# Shaping a minibinder against 4a-hydroxytetrahydrobiopterin dehydratase

The target is 4a-hydroxytetrahydrobiopterin dehydratase from Chromatiaceae.

Target sequence, possibly a single domain: MNQSDWRERNRPARLERRLNFADYDHTRDFLEDMAGVSERLGYYPDISFGRTHVSITIHAEDGAECVDPARRALAGEVDALLARSQGASS

Starting minibinder, 87 residues: SEFAEFIREEVEAGKRVIREDRHLISPEELAHVEEFIRVGEKFLREHEAARGDEEKQRELEMEYAQELASTFLRMLAVILKVQQRKQ

This is the structural model for those sequences.
């Protein structure tokens, strides 16, 4: 599992990840897929991006000590997207 | 900057989907795409006006980063739906 690549942080509680891609097309394909997941789940994480990288922050609800299971589901969906994207780039 | 080039390419992608696939886009979905184009073009205009001033350009990139990212994700959701409707 690729779960070890997410960093769980505190003060405030959040999950962080930085992704790197081979080129713009792969980065854009991932962002398109992530947009679909975010809409389906009803939660849009904080992101920043460039041509070949995406940084993602999944926040806990205000005052919570950890990221809730529903928002952790977004992290799992990102892992699934990466598995398909890696296969697609070959 | 790589970030500005990325935004320029995606603004053009948004304009292309409106131009070519308008009939597949609901009014609400059109508003999402137009919002990214509006924010992206405003950023690009200010970024170009700061040409030669690298520090100012970085400040603009940081200033616009969240609004660009949030509007971009919503536009990409529309583009995905349009692509599915074409199949």
């Amino acid at each position: 599992m690729n779960q070890s690549d997410w960093r769980e942080r505190n003060r405030p509680a959040r999950l962080e990840r930085r992704l790197n891609f081979a080129d713009y097309d792969h980065t854009r394909d991932f962002l398109e897929d992530m947009a679909g997941v975010s809409e389906r789940l009803g939660y849009y994480p904080d992101i920043s991006f460039g041509r070949t990288h995406v940084s993602i922050t999944i926040h806990a609800e205000d005052g919570a000590e950890c990221v809730d299971p529903a928002r952790r589901a977004l992290a799992g969906e990102v892992d699934a997207l990466l598995a398909r994207s890696q296969g697609a780039s070959s | 900057s790589e970030f500005a080039e990325f935004i320029r390419e995606e603004v053009e992608a948004g304009k292309r989907v409106i131009r070519e696939d308008r009939h597949l886009i609901s009014p609400e979905e059109l508003a999402h795409v137009e919002e990214f184009i509006r924010v992206g073009e405003k950023f690009l205009r200010e970024h170009e006006a700061a040409r030669g001033d690298e520090e100012k350009q970085r400040e603009l990139e940081m200033e616009y980063a969240q609004e660009l990212a949030s509007t971009f994700l919503r536009m990409l959701a529309v583009i995905l739906k349009v692509q599915q409707r074409k199949q």

The site on the target combines a largely nonpolar patch (Y24, L31, M34, A35, Y44, I47 and F49) with the charged residues R28, E32, E39, D46 and R51. The binder meets it with helices 1 and 3.

Every structure and binding outcome here comes from computation, and nothing has been measured. Each variant mutates the incumbent, the best binder so far, and is judged against it. Mutations carry forward only when a variant becomes the incumbent.

## Helix 3 beside target Y44

The first variant is R74K, at an arginine that rests against target Y44. The mutation is predicted to be tolerated, with no clear gain, so the starting design stays. Lysine keeps the contact, probably because either side chain can lay its aliphatic stem against the ring.

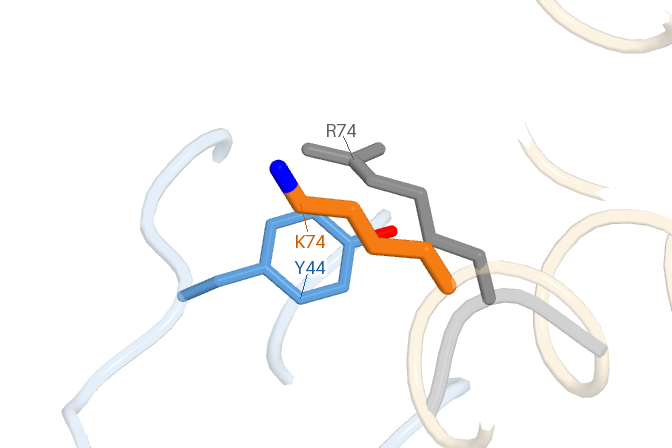
R74K beside target Y44, with the old side chain in gray, the new one in orange and the target in blue. Dashes in these pictures mark polar contacts in a single prediction; some don't hold up in repeat predictions, and the text doesn't count them.

## The nonpolar patch and its charged borders

F3D+E10L+L73K alters both helices. Binder F3 lies against target F49, binder E10 hydrogen-bonds to target Y24 and forms a salt bridge with target R28, and binder L73 nestles among target M34, A35, Y44 and I47. Predicted affinity is far lower, and the binder cannot be placed reliably. Putting charges on nonpolar surface and removing a salt bridge could each contribute.

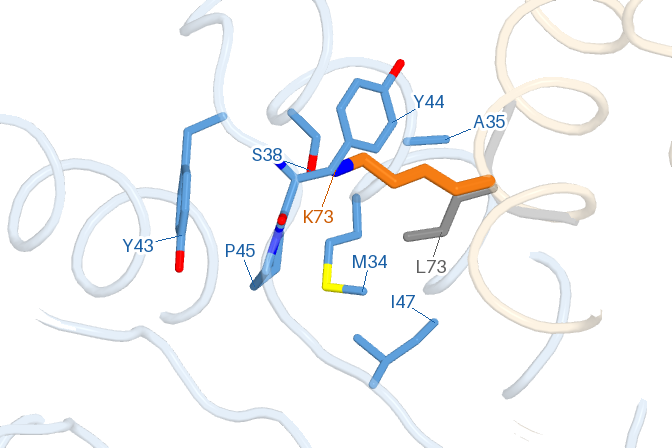
L73K laid onto the incumbent's pose, near target M34, A35, Y44 and I47.

E2N+A77R+L80Y changes residues with only glancing contacts: binder E2 with target R51, binder A77 with target A35, E39 and Y44, and binder L80 with target E32 and G36. The combination is computed to be strongly unfavorable and yields no dependable complex. Light contact need not mean spare room, and the larger side chains may crowd the target helix.

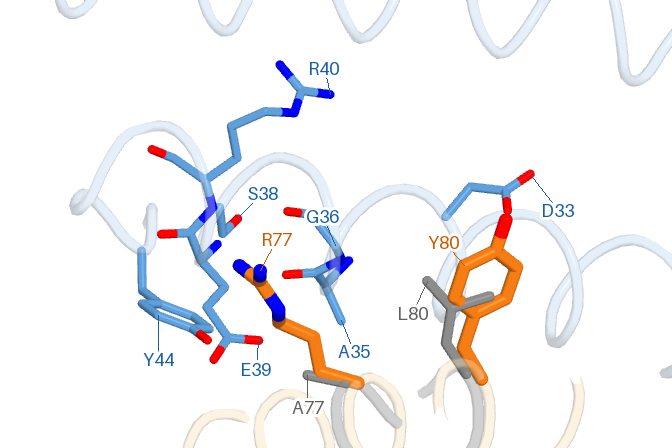
A77R and L80Y overlaid on the incumbent's pose, near target A35, G36, E39 and Y44.

In F6Y+E9L+L76P, the original F6 touches target Y24, F49 and G50, binder E9 grazes target Y24, and binder L76 sits on target L31 and E32. This is a much poorer predicted binder, with an uncertain position on the target. Proline is a natural suspect because it interrupts a helix's backbone hydrogen bonds, though the other mutations may share the blame.

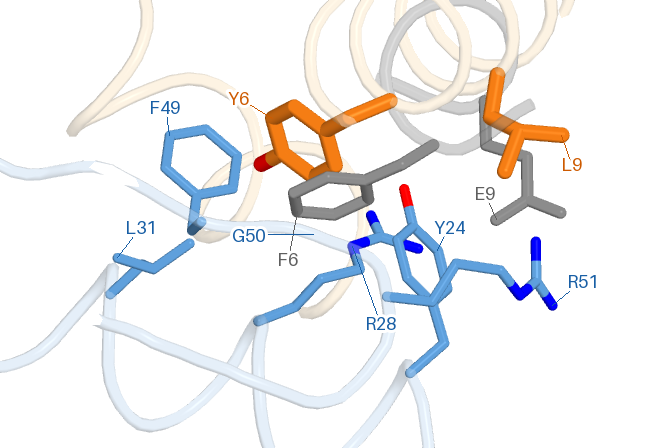
F6Y and E9L with target Y24, R28, F49, G50 and R51.

E10W+A77K+Q83H replaces the glutamate bonded to target Y24 and R28, the alanine near target A35, E39 and Y44, and a glutamine with no steady partner. The set is predicted to be severely damaging, and no trustworthy arrangement emerges. The lost charge pair or the added bulk could be responsible.

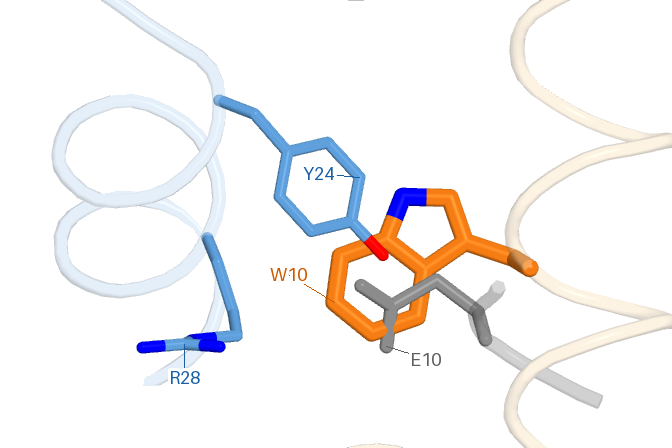
E10W beside target Y24 and R28.

Q83K changes only that unpartnered glutamine, near the end of helix 3. Predicted affinity is much higher, and this variant becomes the incumbent. The lysine forms a salt bridge with target E32, while binder F72 loses touch with target L31. The gain likely comes from a long, positive side chain reaching an acid on the target helix.

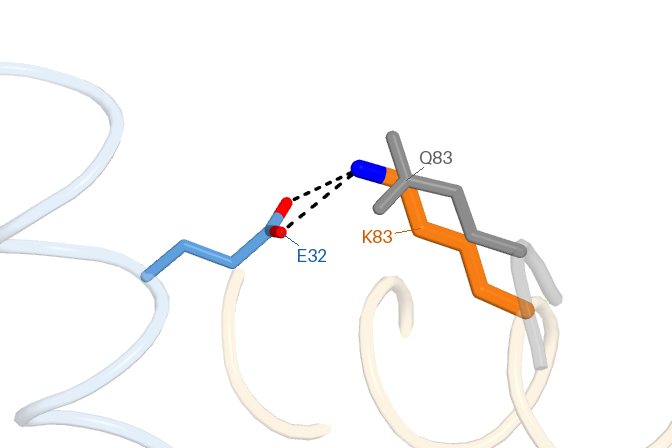
Q83K beside target E32.

E9N+L73Y+K81R is built on the design carrying K83. Binder E9 brushes target Y24, binder L73 contacts target M34, A35, Y44 and I47, and binder K81 pairs with target E39. The result is a far poorer predicted binder. Yet the tyrosine keeps the leucine's partners and adds hydrogen bonds to target S38 and the backbone of target M34, the arginine preserves the salt bridge, and the asparagine skims target Y24 and R51. These contacts do not explain the loss.

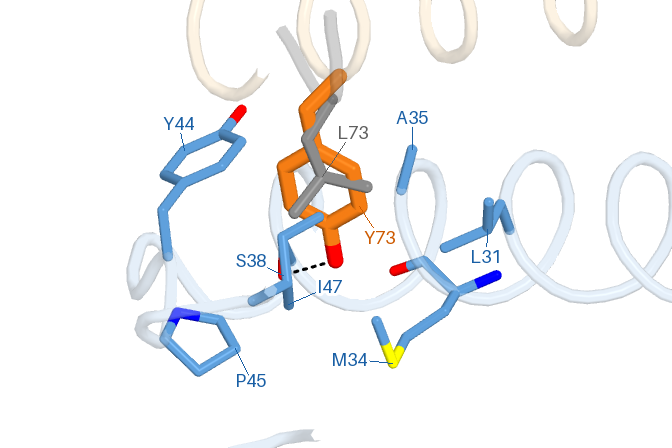
L73Y among target M34, A35, S38, Y44 and I47.

## Helix 1 beside target Y24

E9Q turns the glutamate that grazes target Y24 into a neutral amide of similar size. It is computed to be highly unfavorable. Glutamine makes the same faint contact, so the cause is unclear, although longer-range attraction to the target's arginines might play a part.

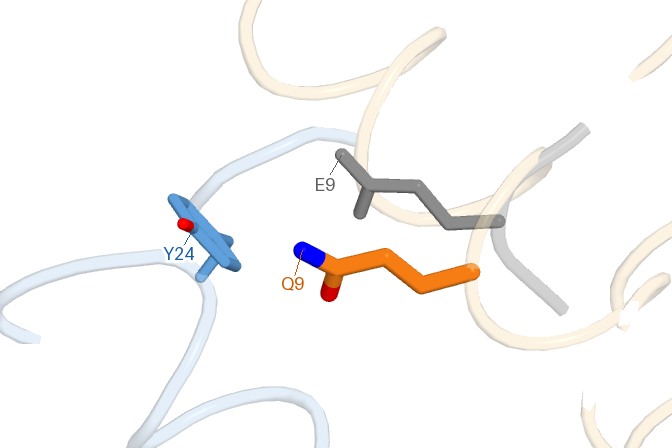
E9Q beside target Y24.

F6I+E9Q+R74K joins two mutations already seen, near target Y24 and Y44, to a change at binder F6, which in the incumbent lies against target Y24 and F49. The trio is predicted to be strongly advantageous, and all three join Q83K in the new incumbent. Binder I6 contacts target Y24, G50 and R51, while the other two positions keep their partners. Since neither E9Q nor R74K helps alone, a better fit of isoleucine against this target loop is the likeliest explanation.

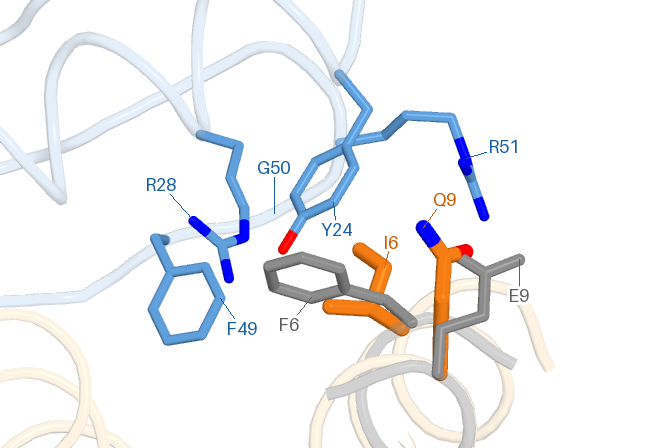
F6I and E9Q with target Y24, F49, G50 and R51.

## Helix 3 along the target strand

Q66Y puts an aromatic ring where glutamine only just reaches target D46. Predicted affinity is essentially unchanged, and the incumbent stays. The tyrosine makes fuller contact with the aspartate, but a ring against a charged group may offer little.

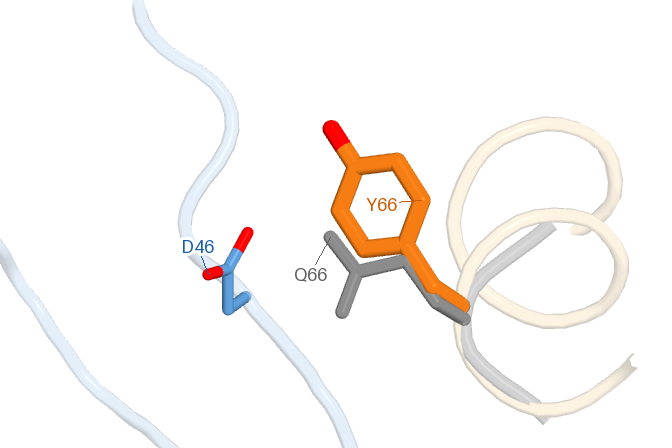
Q66Y beside target D46.

Q66R+F72L+L73M changes the same glutamine, the phenylalanine on target F49, and the leucine among target M34, A35, Y44 and I47. The set is predicted to be tolerated but no better, and is not kept. Binder R66 forms a salt bridge with target D46, binder L72 still meets target F49, and binder M73 trades target I47 for L31. Binder Q9 also settles against target Y24. Positions 72 and 73 seem to accept other nonpolar residues, although gains and losses could be cancelling.

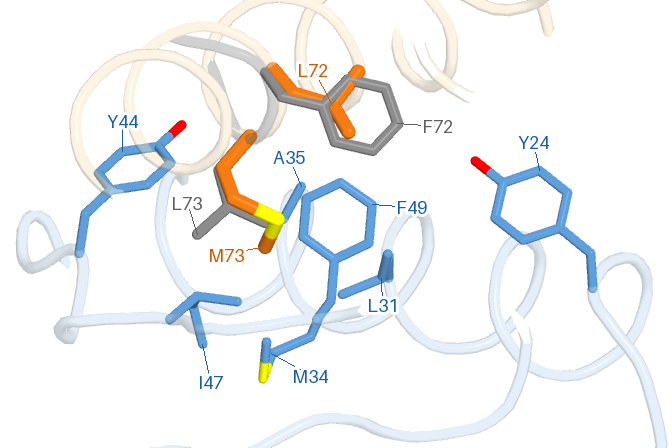
L73M and F72L with target L31, M34, A35, Y44, I47 and F49.

## Both helices around target Y24, R28 and L31

I6F restores phenylalanine where isoleucine touches target Y24, G50 and R51. The reversal is computed to be very unfavorable. The ring contacts target Y24 and F49 and gives up the loop. Because binder Q9 and K74 remain, this comparison isolates position 6 and supports the idea that the compact, branched isoleucine suits the loop better.

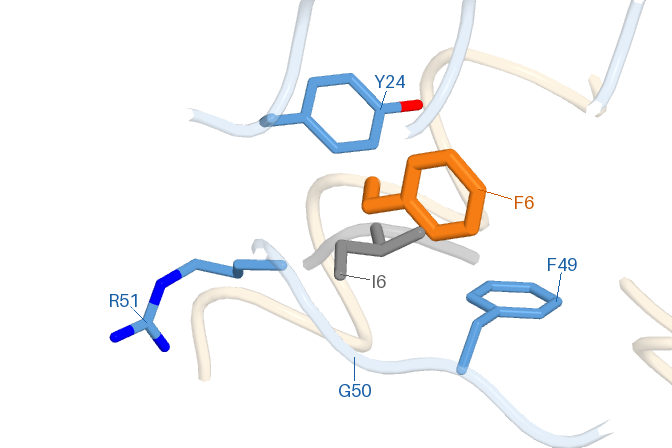
I6F among target Y24, F49, G50 and R51.

E10R reverses the charge of the residue that hydrogen-bonds to target Y24 and pairs with target R28. Predicted affinity is sharply lower, and the model finds no convincing placement. An attraction to the target arginine has probably become a repulsion. Loss of the glutamate's bonds would also fit the earlier variants with leucine or tryptophan here.

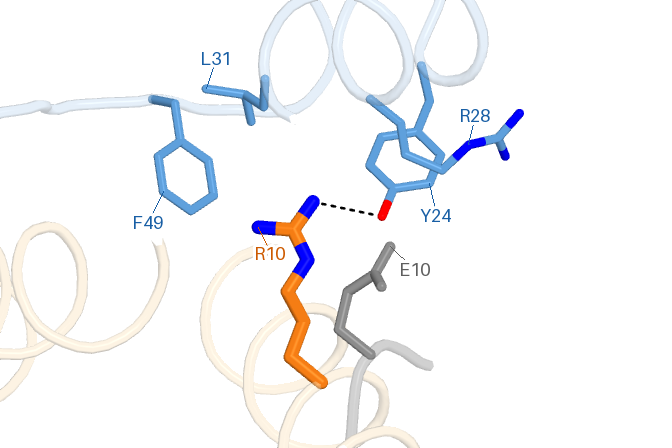
E10R with target Y24, R28, L31 and F49.

L76I swaps the leucine on target L31 and E32 for its isomer. The mutation is predicted to be heavily damaging. Isoleucine keeps those partners and adds target R28 and A35, and binder F72 and L73 also gain contacts. Elsewhere, packing is lost between binder I6 and target G50, binder A77 and target A35, and binder K83 and target E32. Branching next to the backbone may shift how the helix sits, and isoleucine also favors helices less than leucine does.

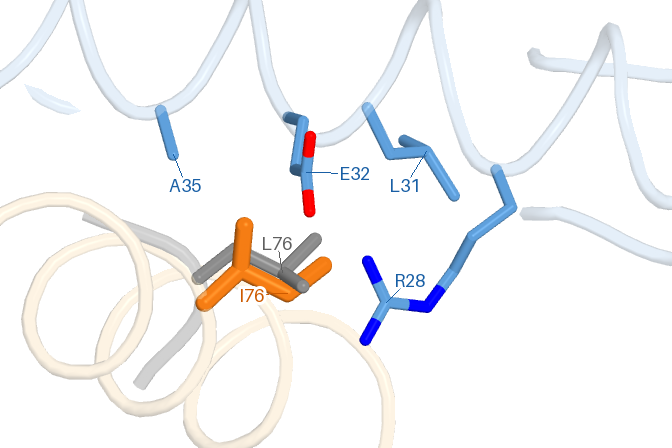
L76I among target R28, L31, E32 and A35.

E10D+K74Q+L80I shortens the acid bonded to target Y24 and R28, and replaces the lysine on target Y44 and the leucine now resting on target E32. It is a much poorer predicted binder, without a reliable bound structure. Aspartate may be too short to reach the glutamate's partners, but its effect cannot be separated from those of the other mutations.

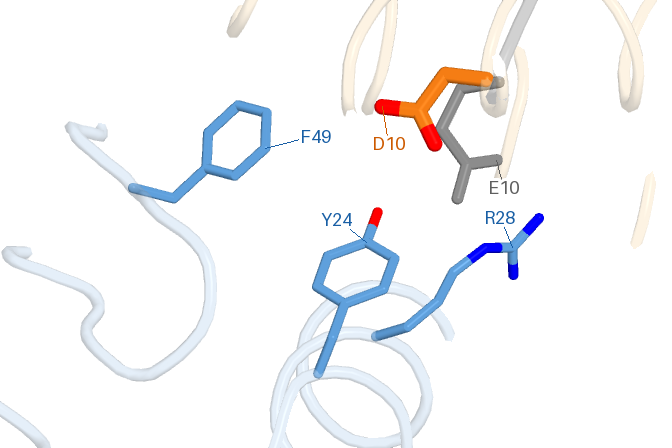
E10D laid onto the incumbent's pose, with target Y24, R28 and F49.

F72Y adds a hydroxyl to the ring that leans on target F49. The mutation is computed to be about neutral and is not carried forward. Tyrosine keeps that contact and hydrogen-bonds to target Y24, while binder E10 loses its own hydrogen bond there and its packing against target R28. One bond appears simply to replace another.

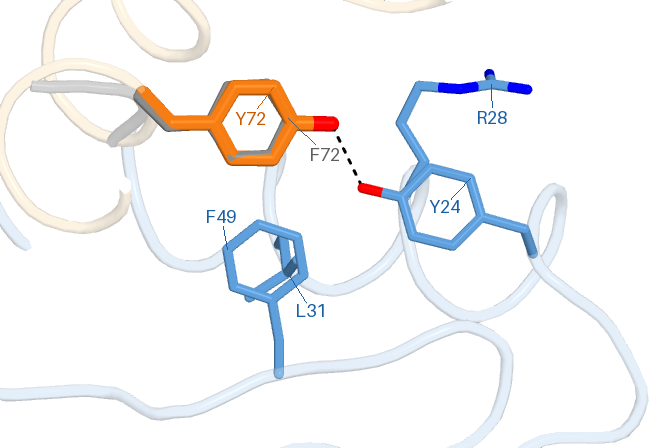
F72Y with target Y24, R28, L31 and F49.

## The start of helix 1 beside target R51

E2A trims a glutamate that lightly brushes target R51. Predicted affinity is about the same, leaving the incumbent in place. Alanine has the same marginal contact, which suggests that the acid contributes little.

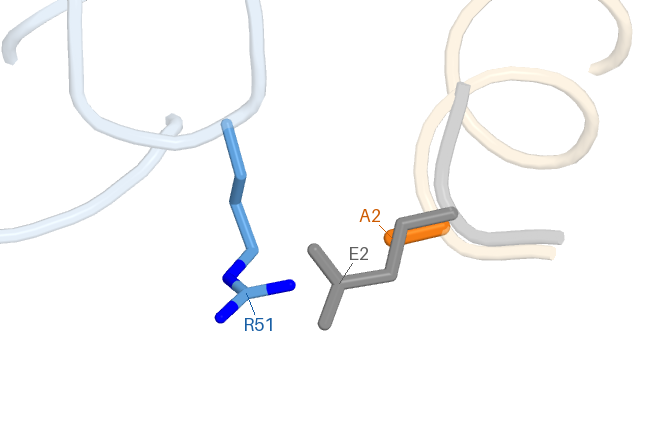
E2A beside target R51.

## The interface as a whole

The best design is F6I+E9Q+R74K+Q83K, a far better predicted binder than the start, with a confidently modelled interface.

Final sequence: SEFAEIIRQEVEAGKRVIREDRHLISPEELAHVEEFIRVGEKFLREHEAARGDEEKQRELEMEYAQELASTFLKMLAVILKVKQRKQ

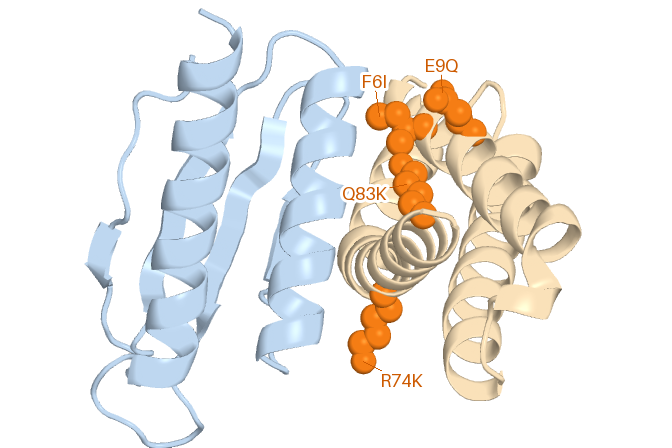
The final complex, with the target in pale blue, the binder in pale orange and the side chains that differ from the start as orange spheres.

The predictions favor a nonpolar center, with binder F3, A69 and F72 covering target F49, binder L73 among target M34, A35, Y44 and I47, and binder L76 on target L31. Shape matters at both ends of this patch: isoleucine is preferred to phenylalanine at position 6, and leucine to isoleucine at 76. Position 72 is more forgiving, accepting tyrosine alone or leucine in a variant that also has methionine at 73.

Around that center, the predictions favor complementary charges: glutamate at 10 for target Y24 and R28, lysine at 83 for target E32, and the retained lysine at 81 for target E39. Position 74 takes lysine or arginine, while extra contact from position 66 brings no evident gain.

The models argue against arginine at 10, and against E9Q on its own, even though the best design carries it. Less certainly, since these changes appear only in combinations, they also discourage other replacements at 10, charges at 3 or 73, tyrosine at 73, proline at 76, and bulkier residues at 77 and 80.